# Fitting a minibinder to a DUF6431 domain-containing protein

How do you cover a protein surface on which oily and polar side chains sit side by side? Burying the oily ones is usually favorable, but each polar group that loses its water needs a new partner. That was the problem posed by a largely helical site on our target, a DUF6431 domain-containing protein from Bacillota.

The target sequence: MADGSATDKDMITIITEECNGISQDSYDNTIDSIQACQLKCSCGRCGCLVGHGSYTRFVKTALGRIPLAIRRVQCSFCNATHALLLSGIVPYSQVPLVDHAAIASSYENGGSGMEAMDKNPELSPSQVFYIFSLYICLWRQRLLSEHIPLSPAHALTAPGLRCFGRQFMQIKSTRNVLFVPPT

The starting design, a minibinder of 73 residues: SKNKEKFYKGMAELWKNYGDPEKFKEKYKELLEDAAKMLKEAGYDIDEDAVKSEDFETRAGAMKKLMDLIEKQ

Structure prediction before any mutation:
């Protein structure tokens, strides 16, 4: 899976409700509902982000693996580019946040993680093994060391971004910035 | 397929240790090193620095790459 461009800076993660499934339509509707002036670049400025193309990634949903066009924005001041992500997307993973959470919950309930495959047939034993191991060996200890409650796992996006600059179960060090849409 | 079966057997043995995180981490490192050796013998170019790294994120990335190769077997 290709990463964003070498000039990409922090990703911007938009908090969305878990009940909305991931699709191109739901992604587009969410992004279109946000006024660009509300987004802040990591340089500290607002009102500086304009559309700057897109890239395709895949997401493994319960209904199949789908391509998803992810939009980028670019700061007119510092020229940094940022991918716009939804909280249900884990950077650098085709596996949605809900499935990461299911695997983590399986561990916390004494299971092996394999139960997650029942809900999402796109998951392979290798992916479950990888995610399960990453949770046990790295993410669980990060959360405990910061006294962040482990449950529910899907609620870990905002605390993870505040504490680590990365979304829950994000595997690469590229930082991620939280955006909570106004109500 | 023989390599794939061997790797999955190693995964199953590792999973028996999930109740002991420190033992799990040690066994994870062993599984990674065994898989890397197996794939090197099969002719793949393996990033040995990543495999032997003390940084878990680096080892986890190496494991993902090895698993992708094994899935193609």
């Amino acid at each position: 899976m290709a990463d964003g461009s070498a000039t990409d800076k922090d990703m911007i993660t938009i908090i969305t409700e878990e009940c909305n499934g991931i699709s191109q339509d739901s992604y587009d509707n969410t992004i279109d509902s946000i006024q660009a002036c509300q987004l802040k670049c990591s340089c500290g400025r607002c009102g500086c982000l304009v559309g700057h193309g897109s890239y395709t990634r895949f997401v493994k949903t319960a209904l199949g693996r789908i391509p998803l066009a992810i939009r980028r924005v670019q700061c007119s001041f510092c020229n940094a580019t940022h991918a716009l992500l939804l909280s249900g997307i884990v950077p650098y993973s085709q596996v949605p946040l809900v499935d990461h959470a299911a695997i983590a919950s399986s561990y916390e309930n004494g299971g092996s993680g394999m139960e997650a495959m029942d809900k999402n047939p796109e998951l392979s034993p290798s992916q479950v093994f990888y995610i399960f191991s990453l949770y046990i060996c790295l993410w669980r200890q990060r959360l405990l060391s910061e006294h962040i409650p482990l449950s529910p796992a899907h609620a870990l996006t905002a605390p993870g971004l505040r504490c680590f600059g990365r979304q829950f179960m994000q595997i690469k060090s590229t930082r991620n910035v939280l955006f909570v849409p106004p109500t | 397929s023989k390599n794939k079966e061997k790797f999955y057997k190693g995964m199953a043995e590792l999973w028996k240790n999930y109740g002991d995180p420190e033992k799990f981490k040690e066994k994870y490192k062993e599984l990674l090193e065994d898989a890397a050796k197996m794939l090197k013998e099969a002719g793949y170019d393996i990033d040995e620095d990543a495999v032997k790294s003390e940084d878990f994120e680096t080892r986890a990335g190496a494991m993902k790459k090895l698993m992708d190769l094994i899935e193609k077997q």

Every binding outcome here, like every structure, was computed rather than measured. Each trial made one swap in the current lead, meaning the best design up to that point, and was compared with it.

## Binder helix 2 and the target helix

Let's begin with the binder's second helix, which lay against a helical stretch of the target that included F129, S133, I136 and C137.

Trial 1 was F24→T, and it ranked far worse than the starting design. The binder's phenylalanine had rested on target S133, I136 and C137. Threonine is much shorter and partly polar, so it probably could not cover that patch. The variant could not be placed reliably on the target, which left its contacts unknown.

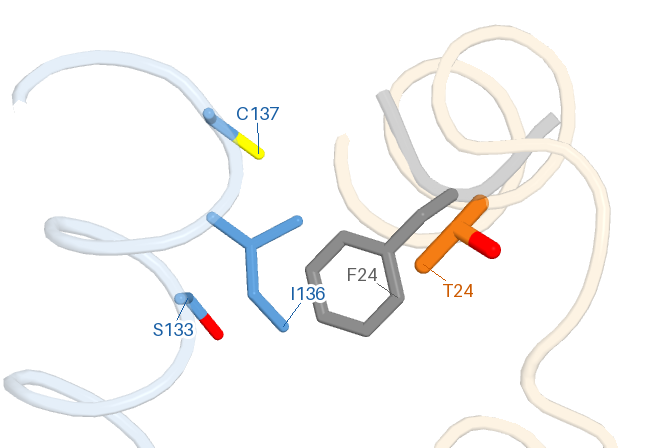
F24→T, overlaid on the earlier design's pose, with the old side chain in gray, the new one in orange, and target S133, I136 and C137 in blue. Dashes in these pictures mark polar contacts in a single prediction; the text counts only contacts that most of the models share.

In trial 2, F24→S was predicted to weaken binding greatly. Again there was no dependable model of the complex. Serine offers a hydroxyl and very little carbon, so it likely replaced almost none of the ring's packing against target I136 and its neighbors.

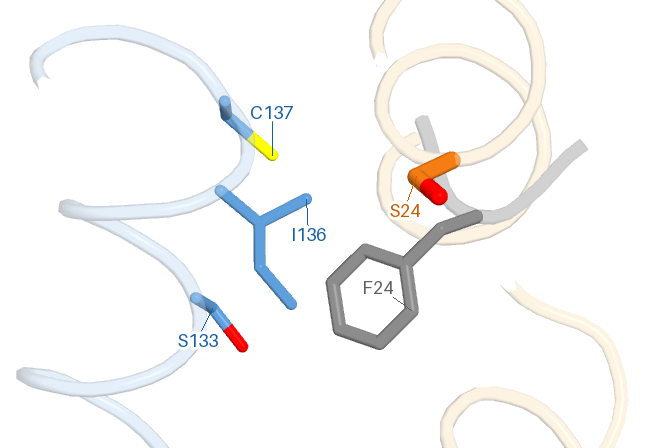
F24→S beside target S133, I136 and C137.

Trial 3 moved along the helix to L31→D, which also ranked far worse. The leucine had lain against the ring of target F129, and with aspartate the binder's placement became uncertain. A carboxylate is costly to pull out of water, and a phenyl ring would presumably have offered little in return.

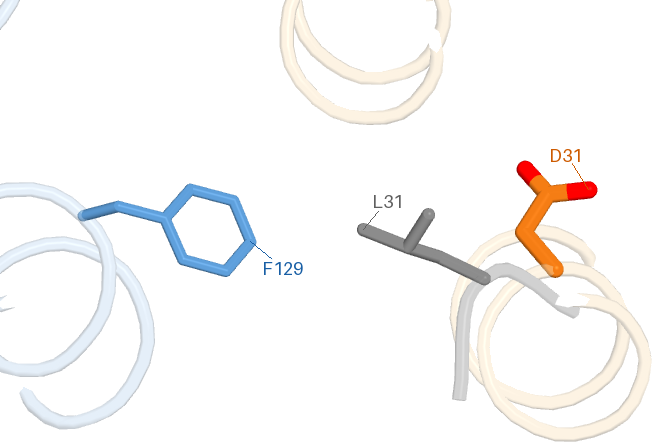
L31→D near target F129, superimposed on the earlier design's pose.

With Y28→R, in trial 4, predicted binding fell sharply. The tyrosine had touched target F129 and S133, whereas the arginine variant gave no trustworthy arrangement to inspect. My inference is that a rigid, neutral ring suited the space beside F129 better than a flexible, charged chain.

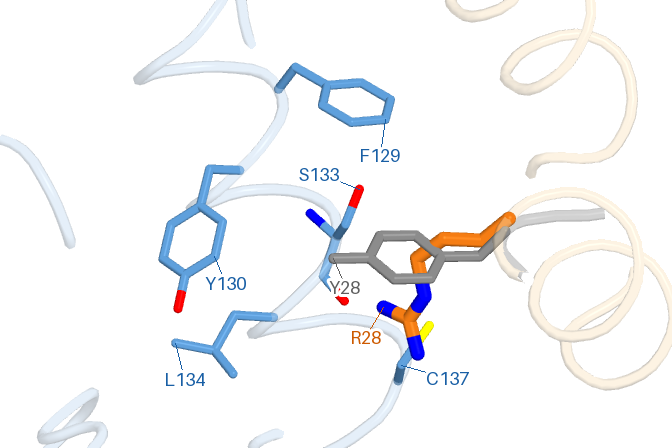
Y28→R, overlaid on the earlier pose, with target F129, Y130, S133, L134 and C137.

Trial 5 tried F24→L, and the design ranked far worse. Leucine kept the hydrophobic character of the side chain facing target S133, I136 and C137, yet no reliable binding mode emerged. Being oily was apparently not enough, which suggested that the size or flat shape of the ring mattered too.

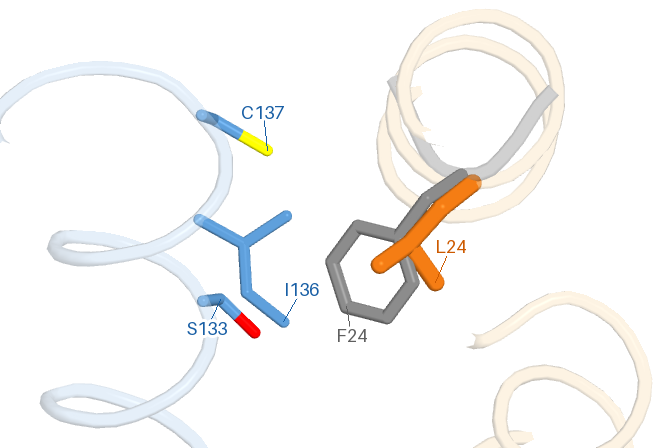
F24→L, laid onto the earlier pose, beside target S133, I136 and C137.

## Helices 4 and 2 around target F129 and Y130

The starting design was still the current lead. Trial 6 made the swap A60→W in its fourth helix, with a large predicted loss of binding. The alanine had only grazed target Y130 and L134. You might read such light contact as spare room, but the gap may have been much too small for an indole ring. Without a credible model of the variant, crowding remained a guess.

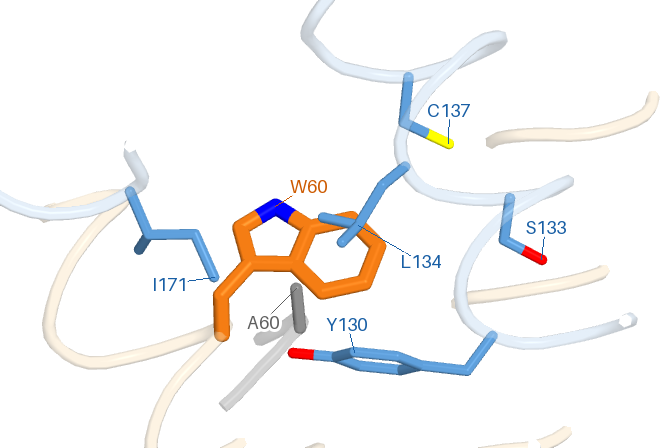
A60→W among target Y130, S133, L134, C137 and I171.

In trial 7, M63→I ranked worse. The methionine had made no consistent contact with the target, and the variant's position was unresolved, so the contacts did not explain the result. Isoleucine branches close to the backbone, and it may have disturbed the way the binder's own helices fitted together.

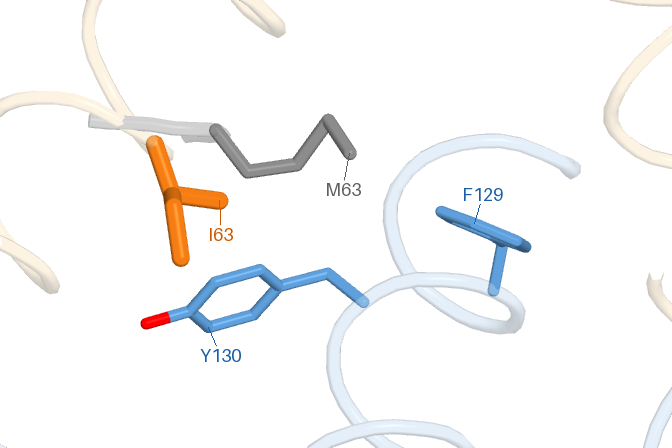
M63→I near target F129 and Y130, shown on the earlier design's pose.

Back on helix 2, trial 8 introduced F24→I, which was predicted to weaken binding severely. The ring that had covered target S133, I136 and C137 was gone, and the complex could no longer be modelled with confidence. As with leucine, a branched aliphatic chain seemed a poor substitute for a broad aromatic face.

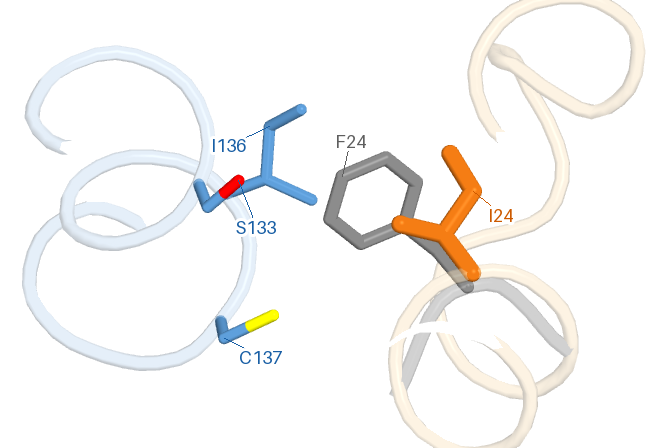
F24→I, superimposed on the earlier pose, with target S133, I136 and C137.

Trial 9, M67→E on helix 4, ranked worse than the current lead. The methionine had stretched across target S126, F129 and Y130. Glutamate has a similar reach, but it would have put a negative charge where a polarizable thioether had met aromatic rings. That was a plausible cost, though the variant's placement was too uncertain to check.

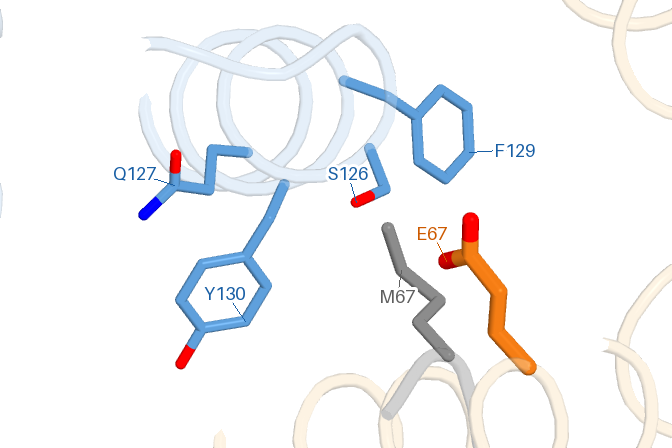
M67→E beside target S126, Q127, F129 and Y130.

## The binder loop beside target Y107

Trial 10 made the swap Y18→R in the loop after the binder's first helix. It ranked far better and became the current lead. The tyrosine had nestled against target Y107, G111 and F132, with a backbone hydrogen bond to Y107 and a hydrogen bond to the backbone of G110. Arginine kept the Y107 bond and the F132 packing but gave up the rest. Elsewhere, binder E57 gained contact with target I171.

Notice that the swapped position lost contacts while the prediction improved, so its own contacts did not account for the gain. Perhaps the binder settled a little differently, as the new I171 contact hinted, or perhaps a flexible, charged side chain suited this loop.

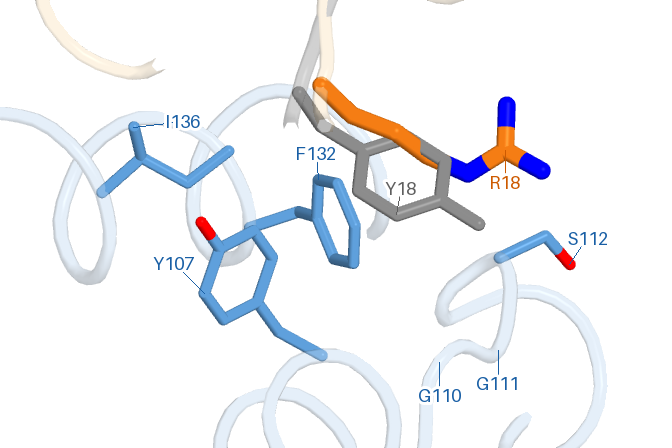
Y18→R with target Y107, G110, G111, S112, F132 and I136.

## Helix 4 beside target L138 and R142

Trial 11 added E57→Y to the design carrying R18. The swap was predicted to strengthen binding, and it too was carried forward. In the previous lead, the glutamate had formed a salt bridge with target R142, touched L138 and I171, and hydrogen-bonded to the backbone of K172. Tyrosine lost the salt bridge and the K172 bond, but it retained the packing and extended it to L134. It also made hydrogen bonds to target W139, R142 and the backbone of Q170.

Why might that trade have paid? A salt bridge near water often contributes less than you would expect, because both charges are already well solvated apart. Tyrosine offered a ring to the hydrophobic residues and a hydroxyl to the polar groups, which likely matched this mixed patch more fully.

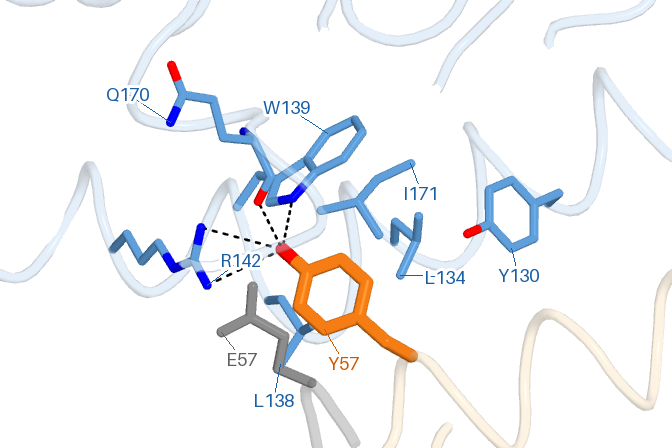
E57→Y among target Y130, L134, L138, W139, R142, Q170 and I171.

## Helix 2 beside target C137

In trial 12, K25→L left the ranking about the same, so the current lead kept its lysine. That lysine had leaned on target C137 and hydrogen-bonded to its backbone. Leucine preserved the packing without the bond, suggesting either that the bond was worth little or that hydrophobic contact made up for it.

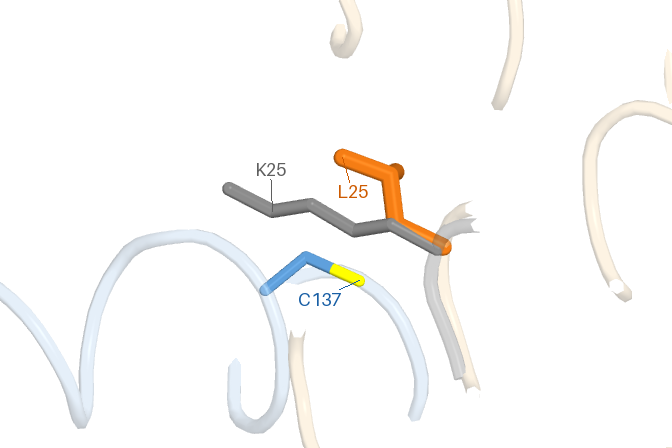
K25→L next to target C137.

Trial 13 was F24→A, which ranked far worse. In the current lead, the phenylalanine reached target F129 as well as S133, I136 and C137. Cutting it to a methyl group left no convincing docked structure, probably because so much packing was removed. The gains from R18 and Y57 were not enough to cover that loss.

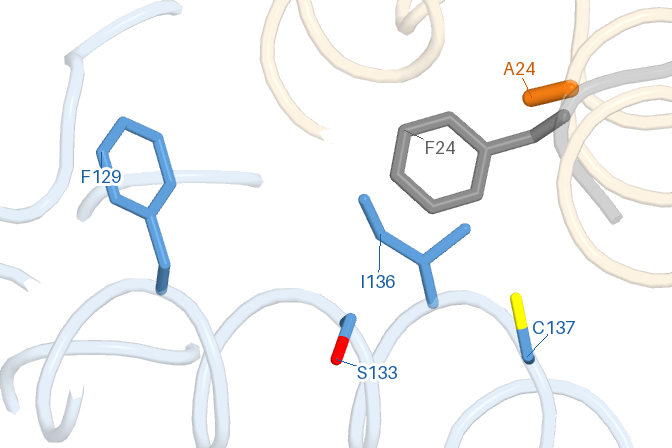
F24→A with target F129, S133, I136 and C137.

## The flanks on helices 1 and 4

For N17→A on helix 1, in trial 14, predicted binding was essentially unchanged, and the swap was not kept. Neither asparagine nor alanine held a lasting contact with the target. Although it sat right beside binder R18, this side chain seemed to have little part in the interface.

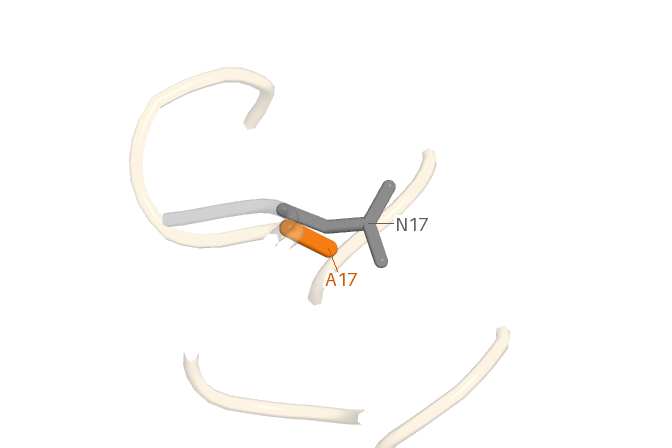
N17→A, with no target residue near enough to be drawn.

Trial 15, K64→M on helix 4, ranked about level with the current lead and did not replace it. Lysine and methionine both lay against target S126, Q127 and Y130. Much of a lysine is hydrocarbon, so the packing here probably depended more on the long chain than on the charge at its tip.

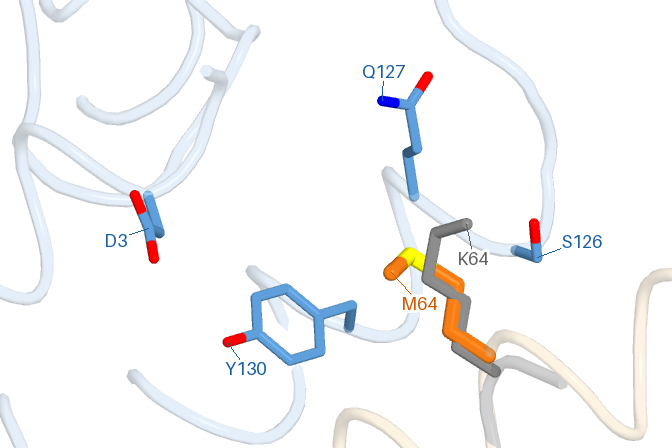
K64→M beside target D3, S126, Q127 and Y130.

## The interface as a whole

The best design overall was Y18→R/E57→Y. It ranked far better than the start, and its interface was predicted with confidence.

Its sequence: SKNKEKFYKGMAELWKNRGDPEKFKEKYKELLEDAAKMLKEAGYDIDEDAVKSEDFYTRAGAMKKLMDLIEKQ

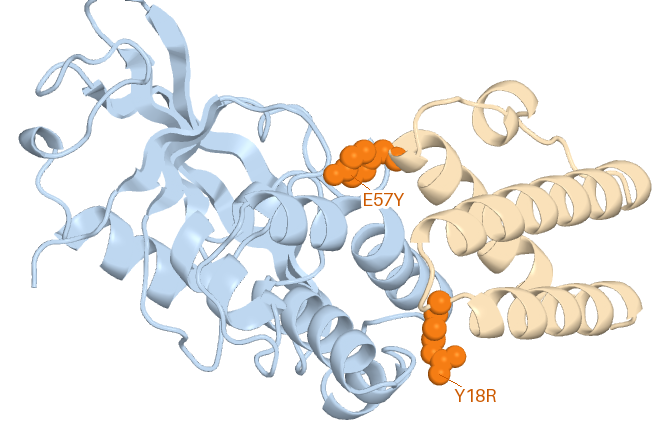
The final complex, with the target in pale blue, the binder in pale orange, and the side chains changed by Y18→R/E57→Y as orange spheres.

So what did this target want from a binder? The predictions favored aromatic and hydrophobic cover along the target helix from F129 to L138. The clearest preference was for phenylalanine at binder position 24, where small, polar and branched aliphatic replacements all ranked far worse. Binder Y28, L31 and M67 gathered around target F129, and each was favored over the charged residue tried in its place. Binder M11, L14, W15 and F56 added modelled packing, though no swap tested them.

Toward the edges, the predictions favored arginine over tyrosine at binder position 18, for reasons that stayed unclear, and tyrosine over glutamate at 57, where it could both pack and form hydrogen bonds. Binder positions 17, 25 and 64 tolerated the swaps tried. The things to avoid, by these predictions, were losing the ring at binder position 24, putting tryptophan's bulk at 60 or isoleucine's branching at 63, and bringing charge into the cluster around target F129.